The target was a MarR-type helix-turn-helix protein, from a family best known for regulating bacterial transcription.

Target sequence: MSKKSSAENTRWLNPDEERAWRAYRRMVVAVQAATARDLAAVGLSEPDYEVLSTLSERPDHTSTLREQAAKMRWSRSRLSRHATRMEARGLLERAPDPADGRGCFLVLTAHGLDTLKNAAPTHVASARRHFIDRLSPEDLSALERIARKLEDVEG

The binder was a 67-residue miniprotein.

Starting sequence: MLSEAERERERARRLRRVLRYMDKNNFAYPSADVRVYPGPGYYVAIYRDLSKGGKLEAIEIPEKDLE

The predicted pose of the binder on its target:
């Protein structure tokens, strides 16, 4: 009875801050839904495409599961489950990691690379239609500045 | 840092060194399917092991053991 709730000590958003926060949330939902729908037409989910594209950027298109998960900011378990589904579709394969008995290497298959290459034009066109082409050069610059403030990138 | 051409030449050199090692050590593998993961002071060769029906396997090769 003597304890106050956490809500009574909260610094709530003011109206301008709340409008900006809600606008960000609506933008993310709308863009993600539109791009996901377009990608589904070529047989991929957004997570499928992200795994394929990030693996394709690695030397010989291989990565440890741990490093790949870290790059994507996913948990190891999330990536492992998703990779299992992608492996069943022939998009990637696993090899045992000799240095880590609980780990593995993810290897992009020829089919996975071809799938990515065939989907990339659709994905780029979708990003342009639903996001990039709707923004001015000033908007794009502002987006990059905002992203830098909100995300640290270790080089 | 490295250009695309420089990265490809370095990749090809690593691959040749690894293939030489695998041949010298009598691995049963199709050379066209070998991938090389570069680590600190070592490489990992990922290959299809023909003695295991073509299953993907990996070995770690210390860089000092490459020619």
């Amino acid at each position: 009875m003597s304890k106050k709730s956490s809500a009574e000590n909260t610094r709530w958003l003011n109206p301008d801050e709340e409008r900006a926060w809600r606008a960000y949330r609506r933008m993310v939902v709308a863009v993600q839904a539109a791009t996901a729908r377009d990608l589904a037409a070529v047989g991929l989910s957004e997570p499928d495409y992200e795994v394929l594209s990030t693996l394709s950027e690695r030397p010989d298109h291989t990565s440890t599961l741990r490093e790949q998960a870290a790059k994507m900011r996913w948990s190891r378990s999330r990536l492992s489950r998703h990779a299992t589904r992608m492996e069943a579709r022939g998009l990637l394969e696993r090899a045992p990691d000799p240095a880590d008995g609980r780990g593995c290497f993810l290897v992009l298959t020829a089919h996975g690379l071809d799938t990515l290459k065939n989907a990339a034009p659709t994905h780029v066109a979708s990003a342009r239609r639903h996001f990039i082409d709707r923004l001015s050069p000033e908007d794009l610059s502002a987006l990059e500045r905002i992203a830098r403030k909100l995300e640290d990138v270790e080089g | 840092m490295l250009s695309e051409a420089e990265r490809e030449r370095e990749r090809a050199r690593r691959l040749r060194r690894v293939l030489r090692y695998m041949d010298k050590n009598n691995f049963a593998y199709p050379s066209a399917d070998v991938r090389v993961y570069p680590g600190p002071g070592y490489y990992v060769a990922i290959y299809r092991d023909l003695s295991k029906g073509g299953k993907l396997e990996a070995i770690e090769i210390p860089e000092k053991d490459l020619e």

The site on the target consisted mostly of strands and loops. Phe105, Val107 and Ala95 offered a nonpolar patch, bordered by the acidic Asp60, Glu67 and Glu93 and by a loop carrying Pro98. The binder met this surface mainly with three strands.

All structures and outcomes here were predicted by computation, and none was checked by experiment. Each design was made from, and compared with, the best one so far, called the template.

## Design 1: Positions 35, 57 and 60

Binder Arg35 was changed to Gln, Glu57 to Gln and Glu60 to Asp. Arg35, on the first strand, had hydrogen-bonded to the backbone of target Asp60 and Leu108 and rested against Asp60, Thr62 and Val107. The two third-strand glutamates had only grazed the target, Glu57 at Ala95 and Pro96, and Glu60 at Pro98 and Ala99.

Predicted binding was much weaker, and no reliable bound arrangement emerged. Losing the arginine's hydrogen bonds was a plausible cause, though three simultaneous substitutions could not establish it.

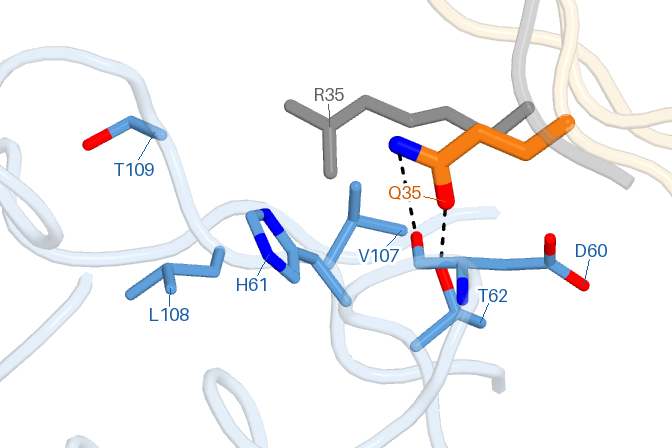
Binder Arg35 to Gln near target Asp60, Thr62, Val107 and Leu108, with the old side chain gray, the new one orange and target residues blue. Here and below, any dashes link polar atoms that lie close in one sampled model; only those that persist from model to model count as bonds in the text.

## Design 2: Positions 14 and 37

This design changed binder Arg14 to Trp and Tyr37 to Ala. Arg14, on the first helix, had brushed target Pro59. Tyr37, on the first strand, had lain against target Ser63, Thr64, Glu67 and Phe105 and hydrogen-bonded to Glu67.

The pair left predicted binding about the same, and the template was kept. Trp14 made no lasting contact and Ala37 only skimmed target Thr62 and Phe105, while binder Arg11 gained a salt bridge to target Asp60. Either the tyrosine mattered less than its contacts suggested, or other changes compensated.

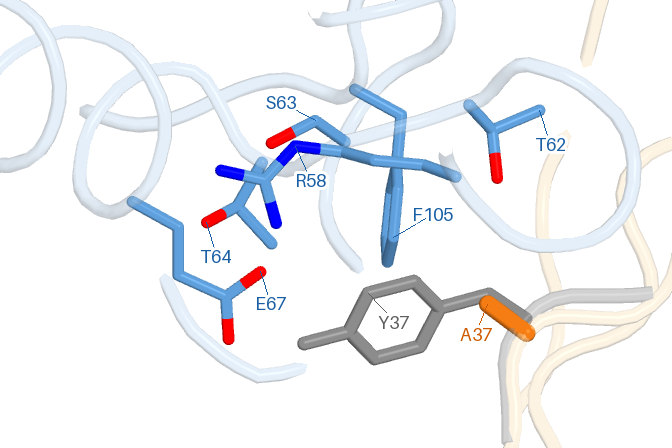
Binder Tyr37 to Ala, with target Ser63, Thr64, Glu67 and Phe105.

## Design 3: Positions 36 and 58

Binder Val36 was changed to Lys and Ala58 to Leu. Val36 had made a backbone hydrogen bond to target Asp60, and Ala58, on the third strand, had sat against target Pro98 and Phe105.

The result was far weaker predicted binding, with no dependable placement of the binder. Leucine may have crowded the target, or lysine may have unsettled the first strand.

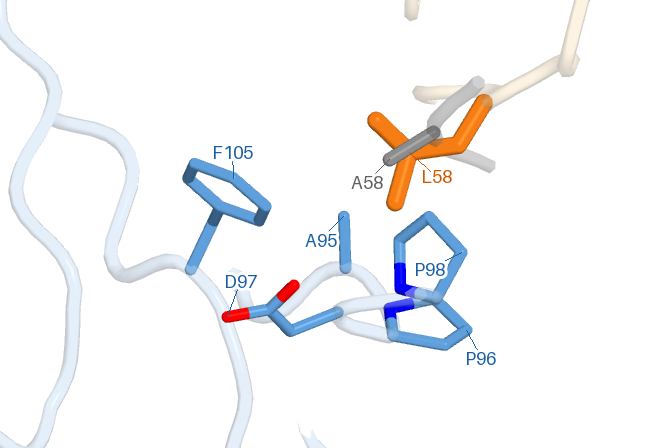
Binder Ala58 to Leu, with target Ala95, Pro98 and Phe105.

## Design 4: Position 58

The only substitution was binder Ala58 to Met, replacing the methyl group that touched target Pro98 and Phe105.

Predicted binding became much weaker, again without a trustworthy complex. Since even flexible, nonpolar methionine was not accommodated, the space here was probably too tight for a long side chain.

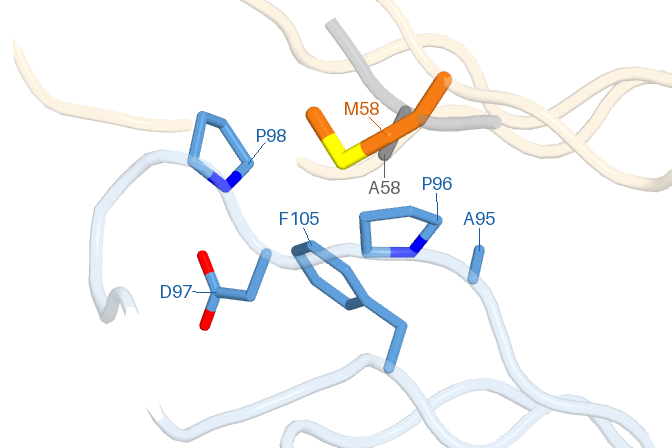
Binder Ala58 to Met, with target Pro98 and Phe105.

## Design 5: Positions 35 and 56

Binder Arg35 was changed to Asn and Leu56 to Lys. Arg35 had bonded to the backbone of target Asp60 and Leu108, while Leu56, on the third strand, had leaned on target Glu93 and Ala95.

Binding was predicted to be far weaker, and the binder could not be placed with confidence. Asparagine lacks arginine's reach, and lysine brought charge to a partly nonpolar contact, so either could have been responsible.

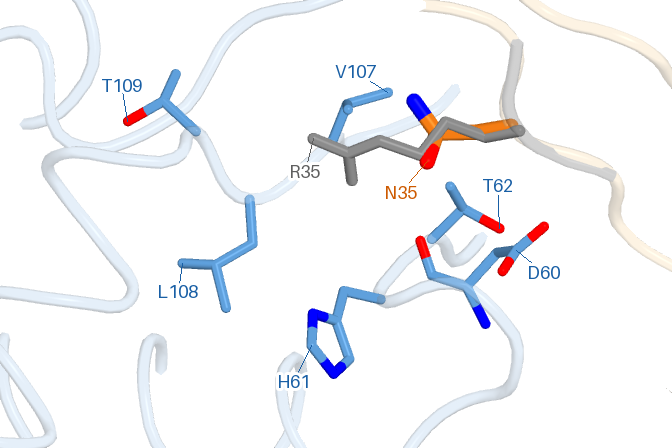
Binder Arg35 to Asn, laid onto the earlier design's pose near target Asp60, Val107 and Leu108.

## Design 6: Position 56

Here binder Leu56, which touched target Glu93 and Ala95, was changed to Phe.

Predicted binding was stronger, and this design became the template. Phe56 kept both contacts and also reached target Val107, suggesting that a broad ring covered the patch better. Elsewhere, binder Arg11 gained a salt bridge to target Asp60, and binder Tyr37 lost contact with target Ser63.

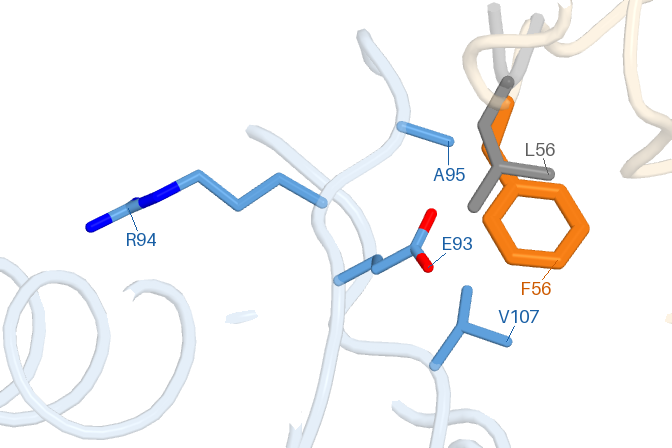
Binder Leu56 to Phe, with target Glu93, Ala95 and Val107.

## Design 7: Position 32

Binder Ala32, a loop residue with no lasting target contact, was changed to Pro.

There was essentially no change in predicted binding, so the template stayed. Pro32 also remained clear of the target, and the loop apparently tolerated its rigidity.

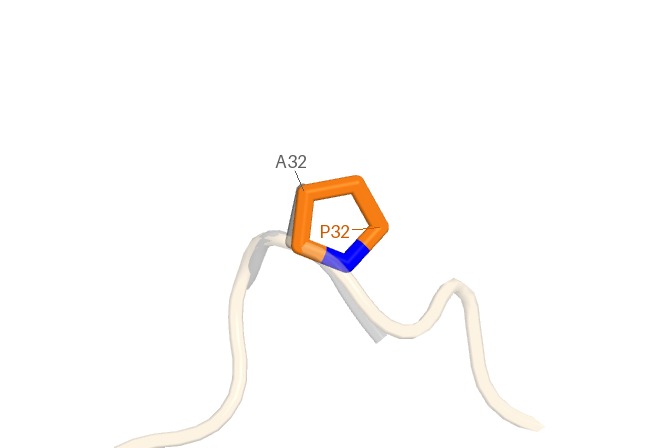
Binder Ala32 to Pro, with no target residue near enough to be drawn.

## Design 8: Positions 57, 58 and 60

On the binder's third strand, Glu57 was changed to Gln, Ala58 to Leu and Glu60 to Gly. Ala58 had rested on target Pro98, while the glutamates had lightly touched the stretch from target Ala95 to Ala99.

Much weaker binding was predicted, with no credible bound pose. This fitted the crowding inferred from Met58, although glycine could also have loosened the strand.

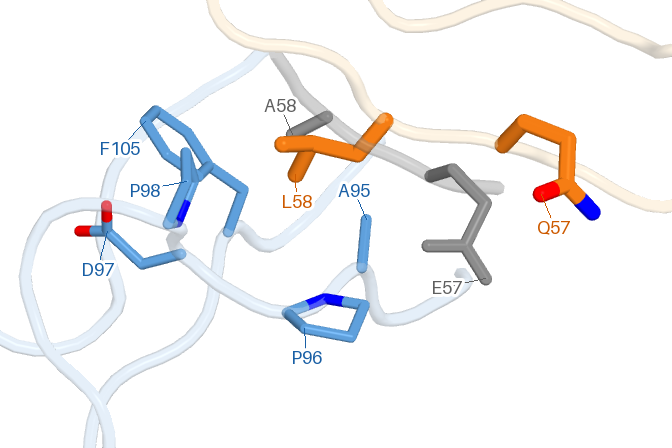
Binder Ala58 to Leu and Glu57 to Gln, with target Ala95, Pro96, Pro98 and Phe105.

## Design 9: Positions 21, 36 and 39

Binder Tyr21 was changed to Trp, Val36 to Ile and Gly39 to Arg. Neither Tyr21, on the first helix, nor Gly39, on the first strand, had consistently touched the target. Val36 had bonded through its backbone to target Asp60.

Together they gave stronger predicted binding, and all three entered the template. Arg39 formed a salt bridge with target Asp97, Ile36 kept the backbone bond, and Trp21 stayed off the interface. Binder Glu60 settled onto target Pro98, while binder Arg35 lost contact with target Thr62. The new charge pair was an appealing explanation, but it was never tested alone.

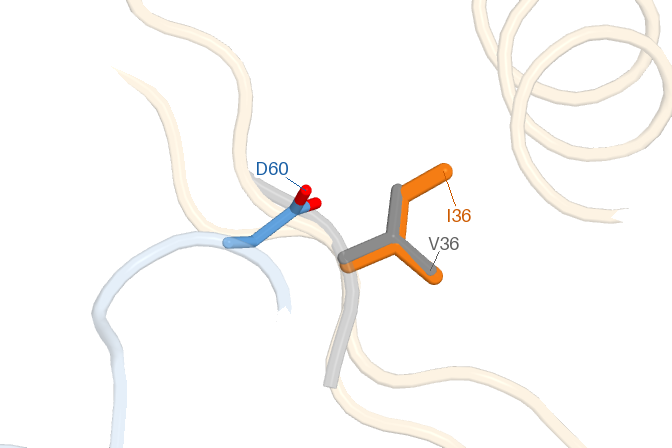
Binder Val36 to Ile, beside target Asp60.

## Design 10: Positions 35, 37 and 60

This design changed binder Arg35 to Asn, Tyr37 to Trp and Glu60 to Gln. Arg35 had bonded to the backbone of target Asp60 and Leu108. Tyr37 had contacted target Thr64, Glu67 and Phe105, and Glu60 had touched target Pro98.

Predicted binding turned out far weaker, and no convincing complex formed. Arginine loss was again a suspect, but tryptophan's bulk could also have interfered.

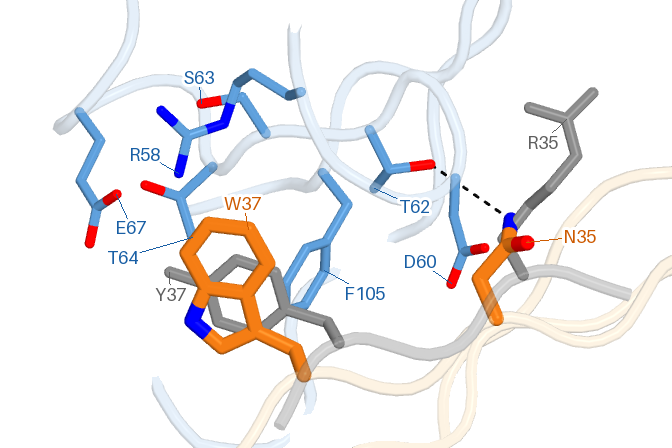
Binder Tyr37 to Trp and Arg35 to Asn, with target Asp60, Thr62, Thr64, Glu67 and Phe105.

## Design 11: Positions 26 and 59

Binder Asn26, in a loop, was changed to Gly, and Ile59, on the third strand, to Val. Neither had made persistent contact with the target.

Binding was predicted to be stronger, and both substitutions were carried forward. The new residues also stayed off the target, so contacts did not explain the gain. An effect on the binder's own fold was possible.

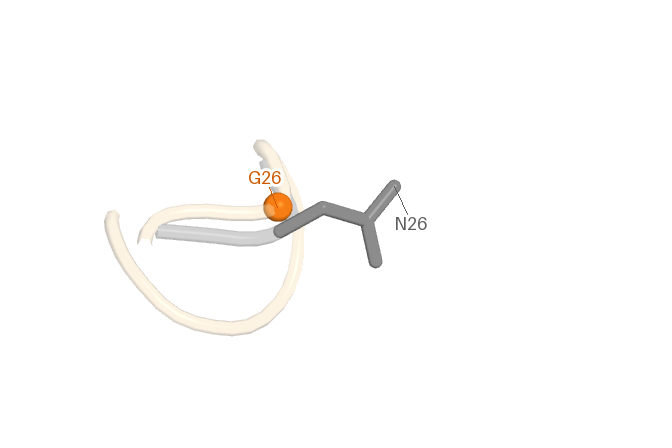
Binder Asn26 to Gly, with no target residue within drawing range.

## Design 12: Positions 46, 56 and 58

Binder Ile46 was changed to Val, Phe56 to Leu and Ala58 to Ile. Ile46, on the second strand, had rested on target Phe105. Phe56 had covered target Glu93, Ala95 and Val107, and Ala58 had met target Pro98.

The combination made predicted binding much weaker. Val46 left Phe105 and only grazed target Ala95 and Val107. Leu56 kept the ring's partners and added target Arg94, while Ile58 still touched Pro98, which binder Glu60 no longer did. Poorer nonpolar fit was likely, but no single substitution could be blamed.

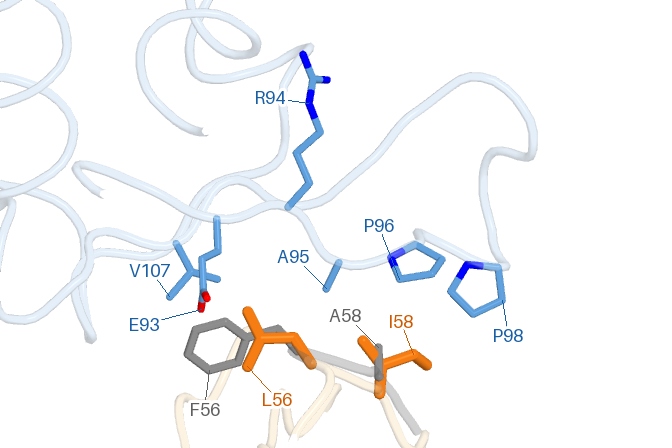
Binder Phe56 to Leu and Ala58 to Ile, with target Glu93, Arg94, Ala95, Pro98 and Val107.

## Design 13: Position 35

Binder Arg35 alone was changed to Phe. It had touched target Asp60 and Val107 and hydrogen-bonded to the backbone of Asp60 and Leu108.

Far weaker predicted binding followed. Phe35 lay against target Asp60, Thr62 and Val107 but could not make the hydrogen bonds, and binder Arg11 lost its salt bridge to Asp60. Packing apparently could not replace arginine's long polar reach, which Gln and Asn had also lacked.

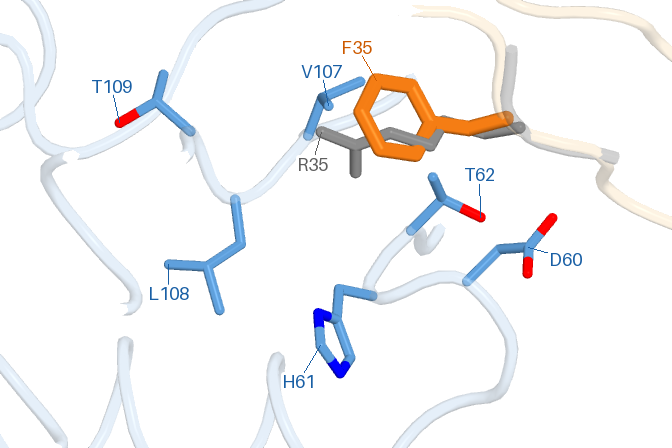
Binder Arg35 to Phe, with target Asp60, Thr62, Val107 and Leu108.

## Design 14: Position 56

Binder Phe56, lying across target Glu93, Ala95 and Val107, was changed to Ile.

Predicted binding was weaker. Ile56 kept Glu93 and Ala95 but missed Val107, which binder Ile46 now touched instead. As the comparison with leucine had suggested, a flat ring seemed to suit this surface better than a smaller branched chain.

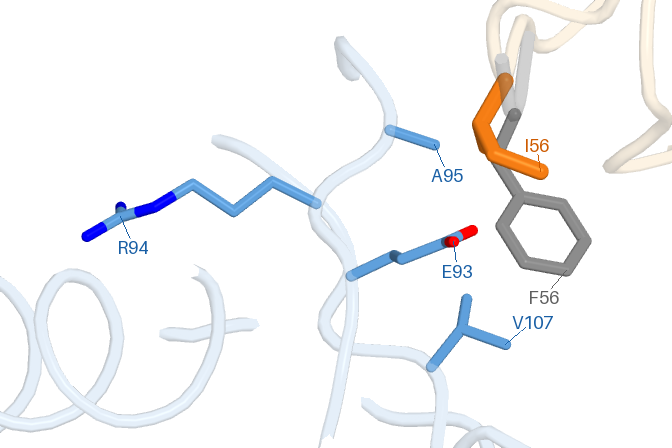
Binder Phe56 to Ile, with target Glu93, Ala95 and Val107.

## Design 15: Position 44

On the second strand, binder Val44 was changed to Tyr. The valine had sat against target Phe105.

This substitution gave much weaker predicted binding. Tyr44 retained Phe105 and reached target Pro98 and Ala99, but binder Arg39 lost its salt bridge to target Asp97 and binder Glu60 left Pro98. The larger ring probably disturbed how that target loop met the binder.

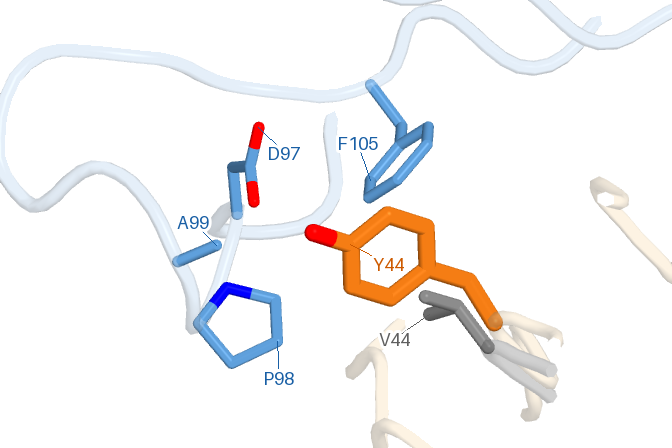
Binder Val44 to Tyr, with target Asp97, Pro98, Ala99 and Phe105.

## Design 16: Position 48

Binder Arg48, a second-strand residue salt-bridged to target Glu93, was changed to Phe.

Binding was predicted to be much weaker. Phe48 made only glancing contact with Glu93, and the lost charge pairing was the likely reason.

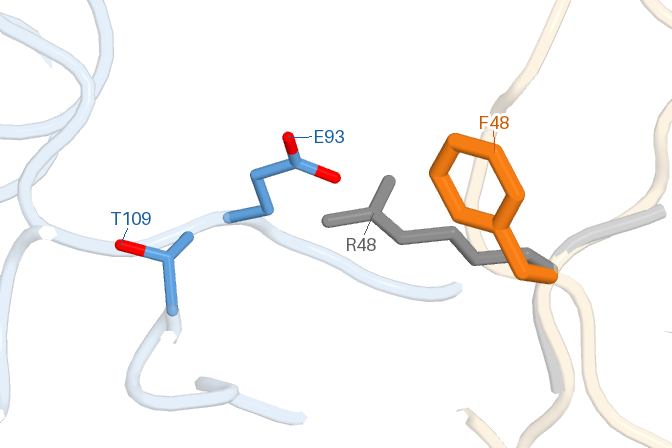
Binder Arg48 to Phe, with target Glu93 and Thr109.

## Design 17: Position 58

Binder Ala58, resting on target Pro98, was changed to Pro.

Predicted binding was largely unchanged, and the template was retained. Pro58 touched target Pro96 and Pro98, while binder Phe56 lost contact with target Ala95. Proline's compact ring presumably fitted where Met, Leu and Ile had projected too far.

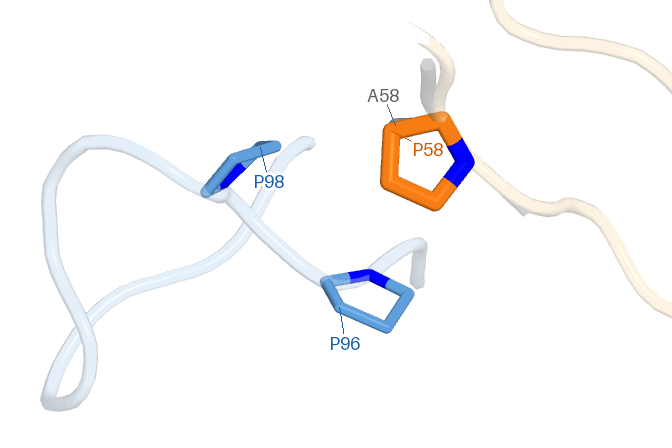
Binder Ala58 to Pro, with target Pro96 and Pro98.

## The final design

Design 11 was the best overall, with a confidently modelled interface and much stronger predicted binding than the start. It carried Tyr21 to Trp, Asn26 to Gly, Val36 to Ile, Gly39 to Arg, Leu56 to Phe and Ile59 to Val.

Final sequence: MLSEAERERERARRLRRVLRWMDKNGFAYPSADVRIYPRPGYYVAIYRDLSKGGKFEAVEIPEKDLE

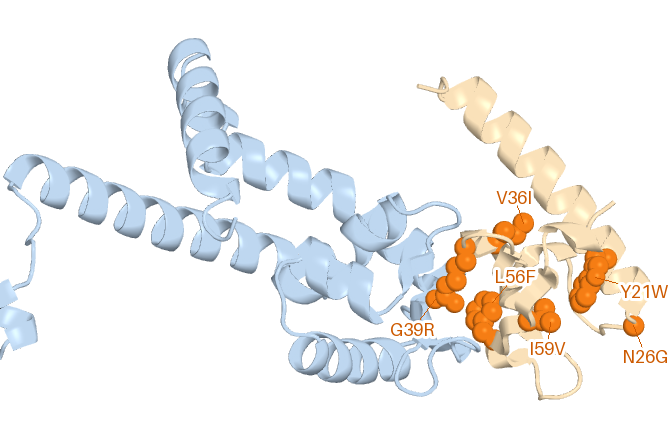
The final complex, with the target pale blue, the binder pale orange and side chains that differ from the start as orange spheres.

## What the target wanted

The predictions favored polar anchors around a closely fitted nonpolar center. The best-supported anchors were binder Arg35, bonding to the backbone of target Asp60 and Leu108, and binder Arg48, paired with target Glu93. Binder Arg11 and Arg39 added salt bridges to target Asp60 and Asp97, and the backbone of binder Ile36 bonded to Asp60, though none of these contributions was isolated.

In the center, the predictions favored an aromatic ring at binder position 56, over target Ala95 and Val107, and a compact Ala or Pro at 58, against target Pro98. The modest aliphatic side chains of binder Val44 and Ile46 lay on target Phe105. Binder Tyr37 made several contacts but appeared replaceable in one paired substitution.

The changes to avoid, by these predictions, were removing the arginine at binder position 35 or 48, shrinking Phe56, and putting bulky side chains at 44 or 58.